# Nanobody swaps against a HicB-like antitoxin

The target is the HicB-like antitoxin of toxin-antitoxin system domain-containing protein.

Target sequence: MKITAVVKKGEKQYVALCPELDVVSQGYTVKEAVANLKEACELYLEDEDAEIPAATAVIKTLEIPFNYVKTACAVGA

Starting nanobody, numbered sequentially along the chain: QVQLVESGGGLVQAGGSLRLSCAASGSDLPIHRMGWYRQAPGKQRELVAAIFSSGRITYADSVKGRFTLSRDNAKNTVYLQMNSLKPEDTAVYYCNVLMSQLYWGQGTQVTVSS

A model of the two together, with the target as the first chain:
Amino acid sequence: MKITAVVKKGEKQYVALCPELDVVSQGYTVKEAVANLKEACELYLEDEDAEIPAATAVIKTLEIPFNYVKTACAVGA
Amino acid sequence: QVQLVESGGGLVQAGGSLRLSCAASGSDLPIHRMGWYRQAPGKQRELVAAIFSSGRITYADSVKGRFTLSRDNAKNTVYLQMNSLKPEDTAVYYCNVLMSQLYWGQGTQVTVSS
């Protein structure tokens, strides 16, 4: 089975998320966080009540406008 | 490294309510999957309810509508509110947290008399 690891830096550790299983783990390096996530996912899947994902997650990068928009009275400066 | 302490169990009459707590020592528990399981004498342990990293909650069919799971991130604690209790809910209730290891509490007895 293939699963997805999405990693971001937290305050002191990297946080790794598996979106298919909705499970997280952490580590002080990206490699460690991913290894810990793999172990957590394997443990989750040993549960007889575990939900088995039908498909691997799809990763997309989106570009969105970022603007601190207030209510209607705050129009571009 | 992670220690879980369940509390809130006890004896209650059918139709009554109990609230279980699972308090955790350690860091970052609010983002990890935590679950409540139960095991009655002579039966296999079964999932009761779980809260996932996103906050999504699942329930066993036998408890839907009667049990409510919630999480207090500030206290590193999950709560299981059990209403409309039935004698078949009698069991030892365990909480766990899923990290790179699976950590279990020691269990709390819930007994529902008819």

Every structure and outcome here is computed, with nothing measured in a lab.

## R33M

The nanobody's Arg33, in CDR1, rests against the target's Tyr44. Swapping it for methionine is predicted to weaken binding sharply. The variant has no reliable docked position, so any explanation is tentative. Methionine is long and flexible too, but lacks the positive charge that may suit this acidic surface.

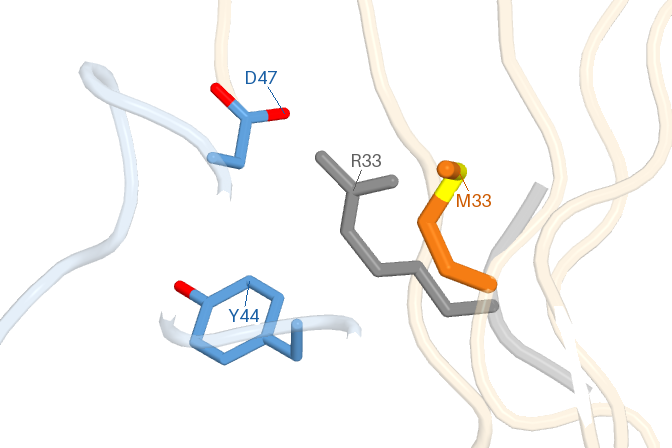
R33M overlaid on the earlier pose near the target's Tyr44 and Asp47, with the old side chain gray, the new one orange and target residues blue. These views use one predicted model apiece and draw its polar contacts as dashes; a bond that most other predictions lack is treated as absent in the text.

## I31A

Also in CDR1, Ile31 lies against the target's Val24. Alanine here is expected to reduce affinity greatly. No convincing complex emerges, perhaps because a lone methyl group is too small to support the loop's shape.

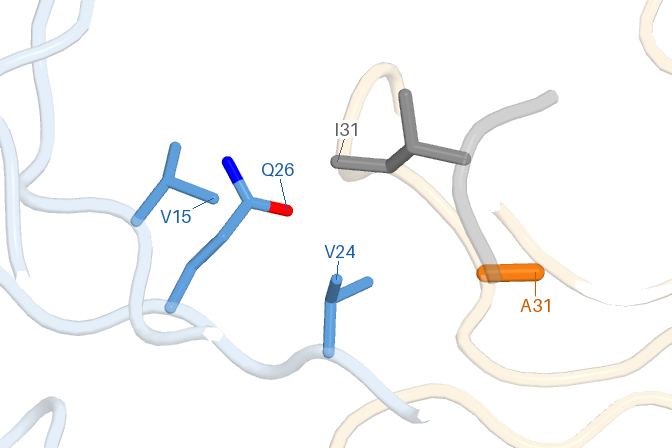
I31A overlaid on the earlier pose, with the target's Val15, Val24 and Gln26.

## L98W

Leu98 in CDR3 nestles among the target's Val23, Ala40, Leu43 and Tyr44. The tryptophan variant underperforms badly in silico. Its placement is uncertain, but the likely problem is fitting a large, rigid ring system into a hydrophobic site that leucine already fills.

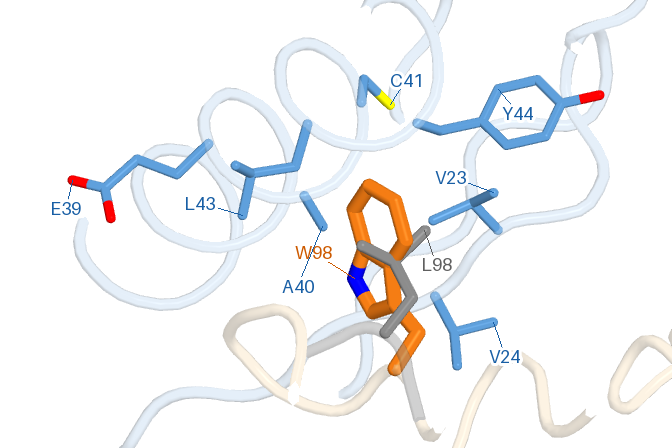
L98W overlaid on the earlier pose, with target residues including Val23, Ala40, Leu43 and Tyr44.

## R33F

This swap puts phenylalanine in place of the nanobody's Arg33, the neighbor of the target's Tyr44. It is predicted to diminish binding severely, and the complex cannot be modelled with confidence. With both an aliphatic and an aromatic replacement faring poorly, arginine seems to supply more than hydrophobic contact.

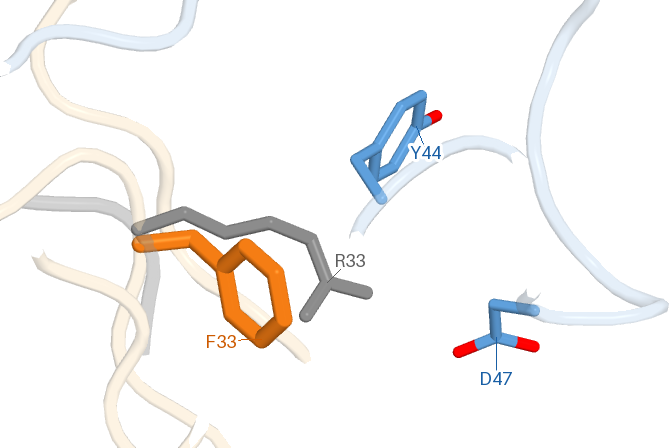
R33F overlaid on the earlier pose beside the target's Tyr44 and Asp47.

## R56Y

In CDR2, Arg56 forms salt bridges with the target's Asp22 and Glu51. A large reduction in affinity is expected with tyrosine. There is no trustworthy pose to inspect, though a neutral ring cannot balance those carboxylates, which probably explains the loss.

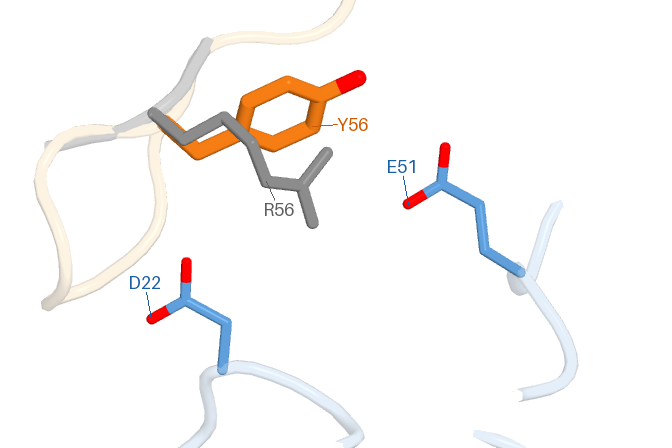
R56Y overlaid on the earlier pose, with the target's Asp22 and Glu51.

## S53Y

Ser53 in CDR2 touches the target's Val24 and hydrogen-bonds to Asp22 through both side chain and backbone. Tyrosine is predicted to strengthen binding, making this variant the best design so far.

The ring lies against the target's Leu17, Asp22 and Val24. The backbone-to-backbone bond with Asp22 survives, while the other hydrogen bonds from this position disappear. Covering more hydrophobic surface apparently outweighs them.

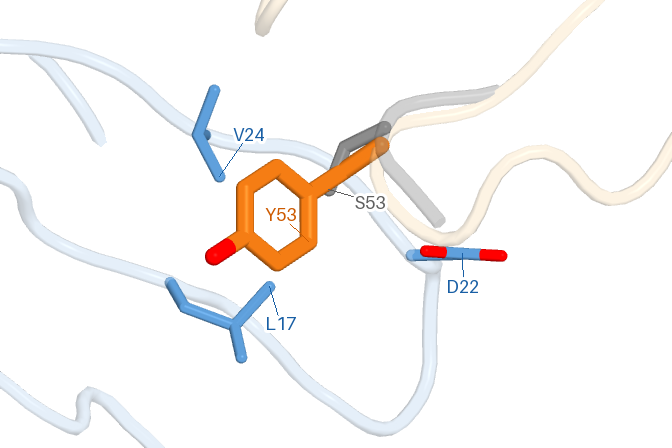
S53Y with the target's Leu17, Asp22 and Val24.

## I31L

With Tyr53 in place, the nanobody's Ile31 contacts the target's Val15, Val24 and Gln26. Swapping it for leucine is expected to enhance affinity, and the best design so far now carries both S53Y and I31L.

Leu31 itself only grazes Val24. Instead, the nanobody's Pro30 settles onto Val15 and Val24, and its Asp28 approaches the target's similarly charged Glu11. The benefit may be indirect: unlike alanine, leucine keeps the bulk, while its different branching could reposition CDR1.

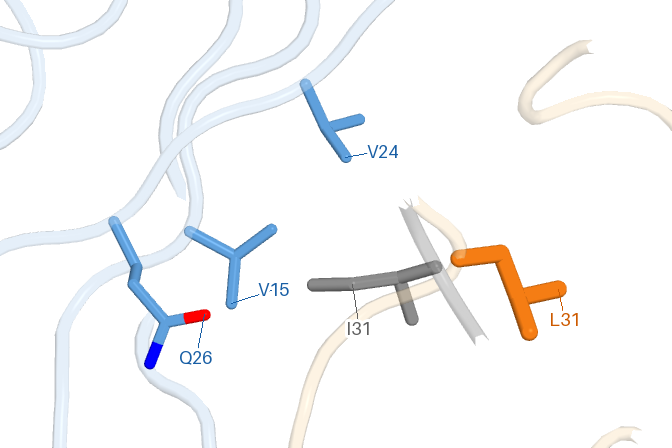
I31L with the target's Val15, Val24 and Gln26.

## Y53F

Phenylalanine removes the hydroxyl from the nanobody's Tyr53, which covers the target's Leu17, Asp22 and Val24. Predicted binding is essentially unchanged, so tyrosine stays. Phe53 touches the same residues, keeps the backbone pairing and adds a hydrogen bond from its backbone to Asp22. The ring appears to matter more than the hydroxyl.

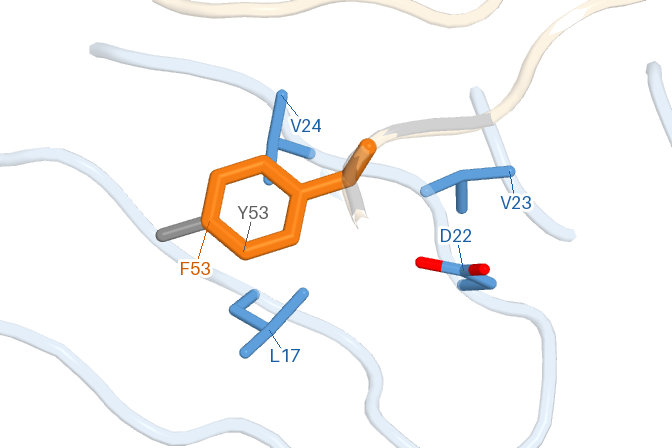
Y53F with the target's Leu17, Asp22, Val23 and Val24.

## P30F

Pro30 in CDR1 now sits against the target's Val15, Val24 and Gln26. Replacing it with phenylalanine is predicted to diminish binding.

Phe30 finds no consistent contact with the target. The nanobody's Leu31 reaches Val15, its Asp28 leaves Glu11, and its Arg33 loses a contact with Val23 present in the best design so far. Proline's compact, rigid ring probably holds the loop against this patch.

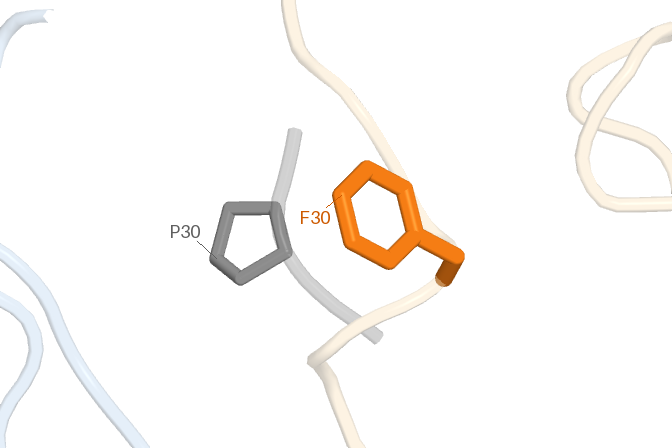
P30F with the previous nanobody overlaid on the new pose and no target residue close enough to draw.

## L98S

Here serine replaces the CDR3 leucine that contacts the target's Val23, Ala40, Leu43 and Tyr44. Expected affinity falls steeply, and no dependable binding mode is found. A small polar side chain would presumably leave this hydrophobic site unfilled.

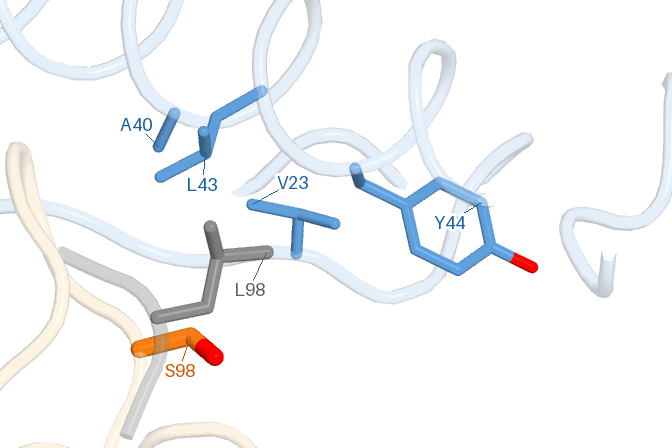
L98S with the target's Val23, Ala40, Leu43 and Tyr44.

## H32I

His32 in CDR1 leans on the target's Val24 and hydrogen-bonds to both that residue's backbone and Gln26. With isoleucine, the variant strongly underperforms the best design so far in silico.

Ile32 still touches Val24, but both hydrogen bonds are gone. The nanobody's Asp28 now contacts the target's Glu11 and bonds to the backbone of Glu11 and Gln13, evidently without compensating. Histidine's polar ring seems important along this strand.

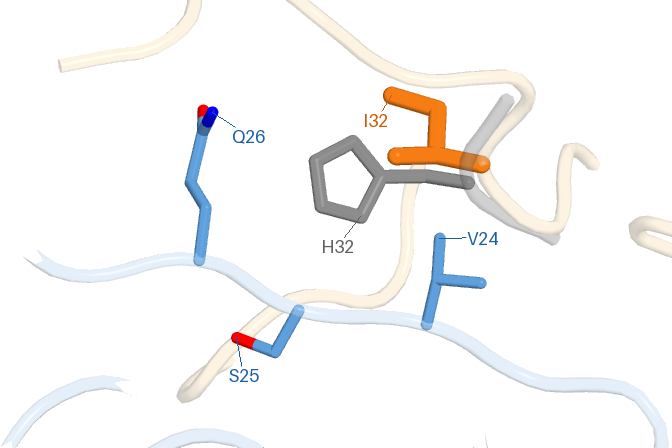
H32I with the target's Val24, Ser25 and Gln26.

## D28R

Asp28 in CDR1 sits near the target's Glu11, another negative charge, and arginine reverses its sign. This swap is predicted to weaken binding drastically, with no credible pose. The known contacts do not explain it, since charge pairing alone would favor arginine.

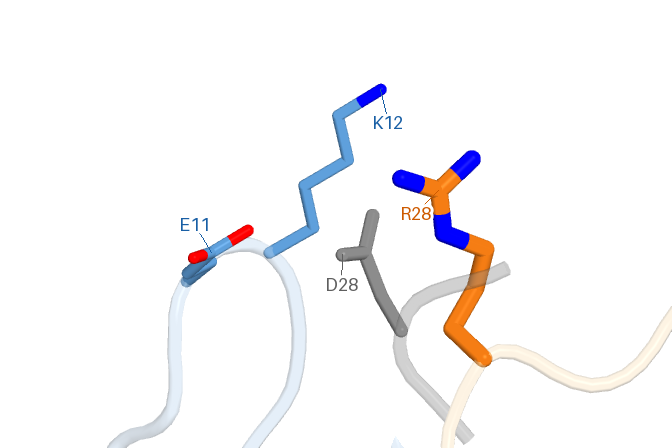
D28R with the target's Glu11 and Lys12.

## L98Q

Glutamine offers a polar side chain of roughly similar size to the nanobody's Leu98, which sits among the target's Val23, Ala40, Leu43 and Tyr44. It is expected to reduce affinity substantially.

Gln98 keeps Leu43 and Tyr44 and hydrogen-bonds to Ala40's backbone, but no longer reaches Val23. The nanobody's Arg33 also loses Val23, while its Leu102 picks up Leu43. Together with tryptophan and serine, this suggests that the site needs both the right size and nonpolar character.

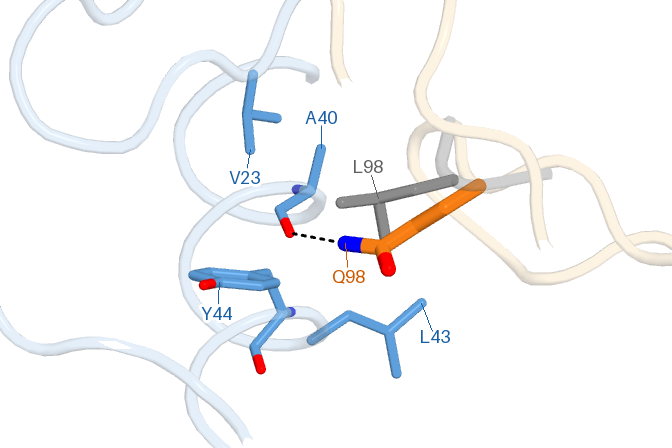
L98Q with the target's Val23, Ala40, Leu43 and Tyr44.

## Y53D

Aspartate replaces the CDR2 tyrosine lying across the target's Leu17, Asp22 and Val24. In silico, the variant underperforms by a wide margin and cannot be docked reliably. Losing the ring and placing a negative charge beside Asp22 may both contribute.

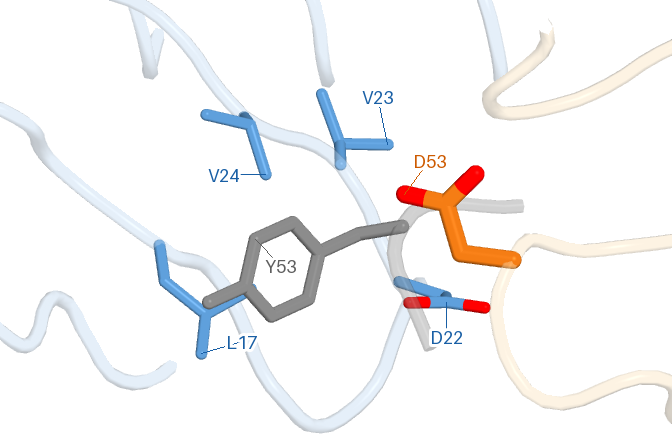
Y53D with the target's Leu17, Asp22, Val23 and Val24.

## F52H

Phe52 in CDR2 presses against the target's Asp22 and Tyr44. Histidine at this position is predicted to diminish binding. His52 retains Asp22 but loses Tyr44, and the nanobody's Arg33 slips off Val23, although its Tyr53 backbone gains a hydrogen bond to Asp22. The smaller, more polar ring probably fills the space less well.

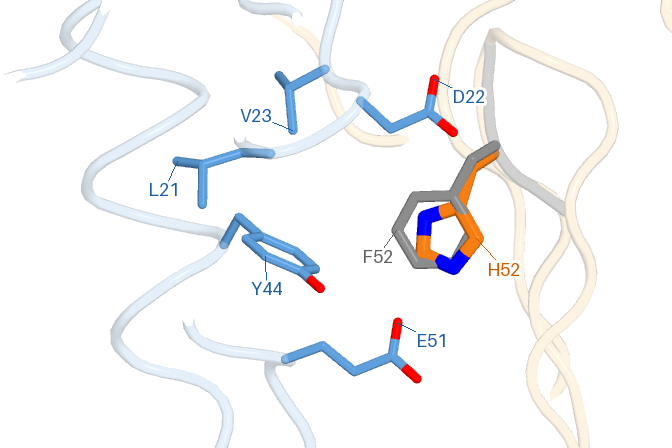
F52H with target residues including Asp22, Val23 and Tyr44.

## F52W

Tryptophan enlarges the ring of the nanobody's Phe52, which touches the target's Asp22 and Tyr44. Binding is predicted to weaken considerably.

Trp52 keeps both partners and adds the target's Val23. However, the nanobody's Arg33 loses Val23, and its framework Leu47 loses the target's Asp49. The extra bulk may displace neighboring contacts, leaving phenylalanine the best fit of the rings tried.

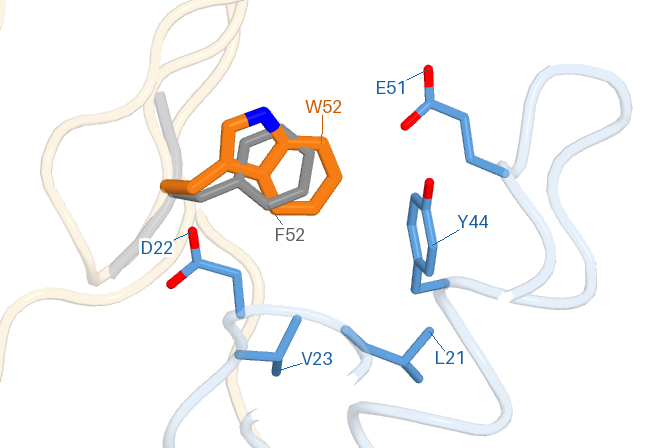
F52W with target residues including Asp22, Val23 and Tyr44.

## The resulting design

The best design overall combines S53Y and I31L. It is predicted to bind far more strongly than the starting nanobody, with moderate confidence in the modelled interface.

Final sequence: QVQLVESGGGLVQAGGSLRLSCAASGSDLPLHRMGWYRQAPGKQRELVAAIFYSGRITYADSVKGRFTLSRDNAKNTVYLQMNSLKPEDTAVYYCNVLMSQLYWGQGTQVTVSS

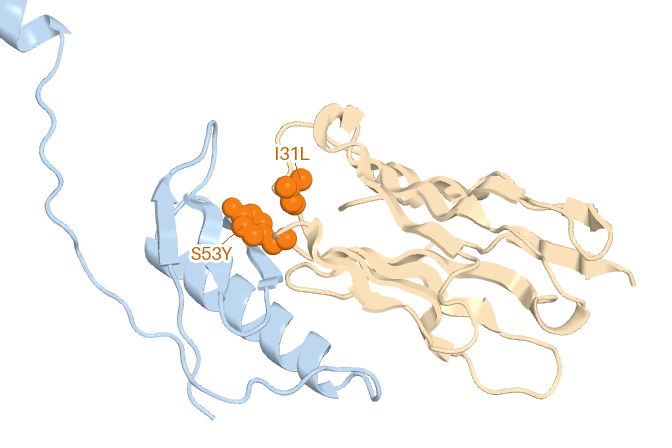
The whole final complex, with the target pale blue, the nanobody pale orange and the changed side chains as orange spheres.

## What this target wants

The predictions favor closely fitted hydrophobic side chains. Keep leucine at nanobody position 98 for the target's Val23, Ala40, Leu43 and Tyr44, and phenylalanine at 52 against Asp22 and Tyr44. At 53, tyrosine or phenylalanine covers Leu17 and Val24 while the backbone pairs with Asp22. In CDR1, the favored arrangement is Pro30 on the target's Val15 and Val24, with leucine beside it at 31.

On the polar side, the predictions favor the nanobody's His32 for hydrogen bonds to the Val24 backbone and Gln26, Arg56 for salt bridges to Asp22 and Glu51, and Arg33 against Val23 and Tyr44. The nanobody's Tyr37, Leu47, Ser54 and Ser100 also touch the target but were never varied.

The computed results argue against tryptophan at 52 or 98, polar replacements at either position, alanine at 31, phenylalanine at 30 and an acid at 53. They also disfavor trading His32 or either arginine for the hydrophobic residues tried, and reversing Asp28's charge just because the target's Glu11 is nearby.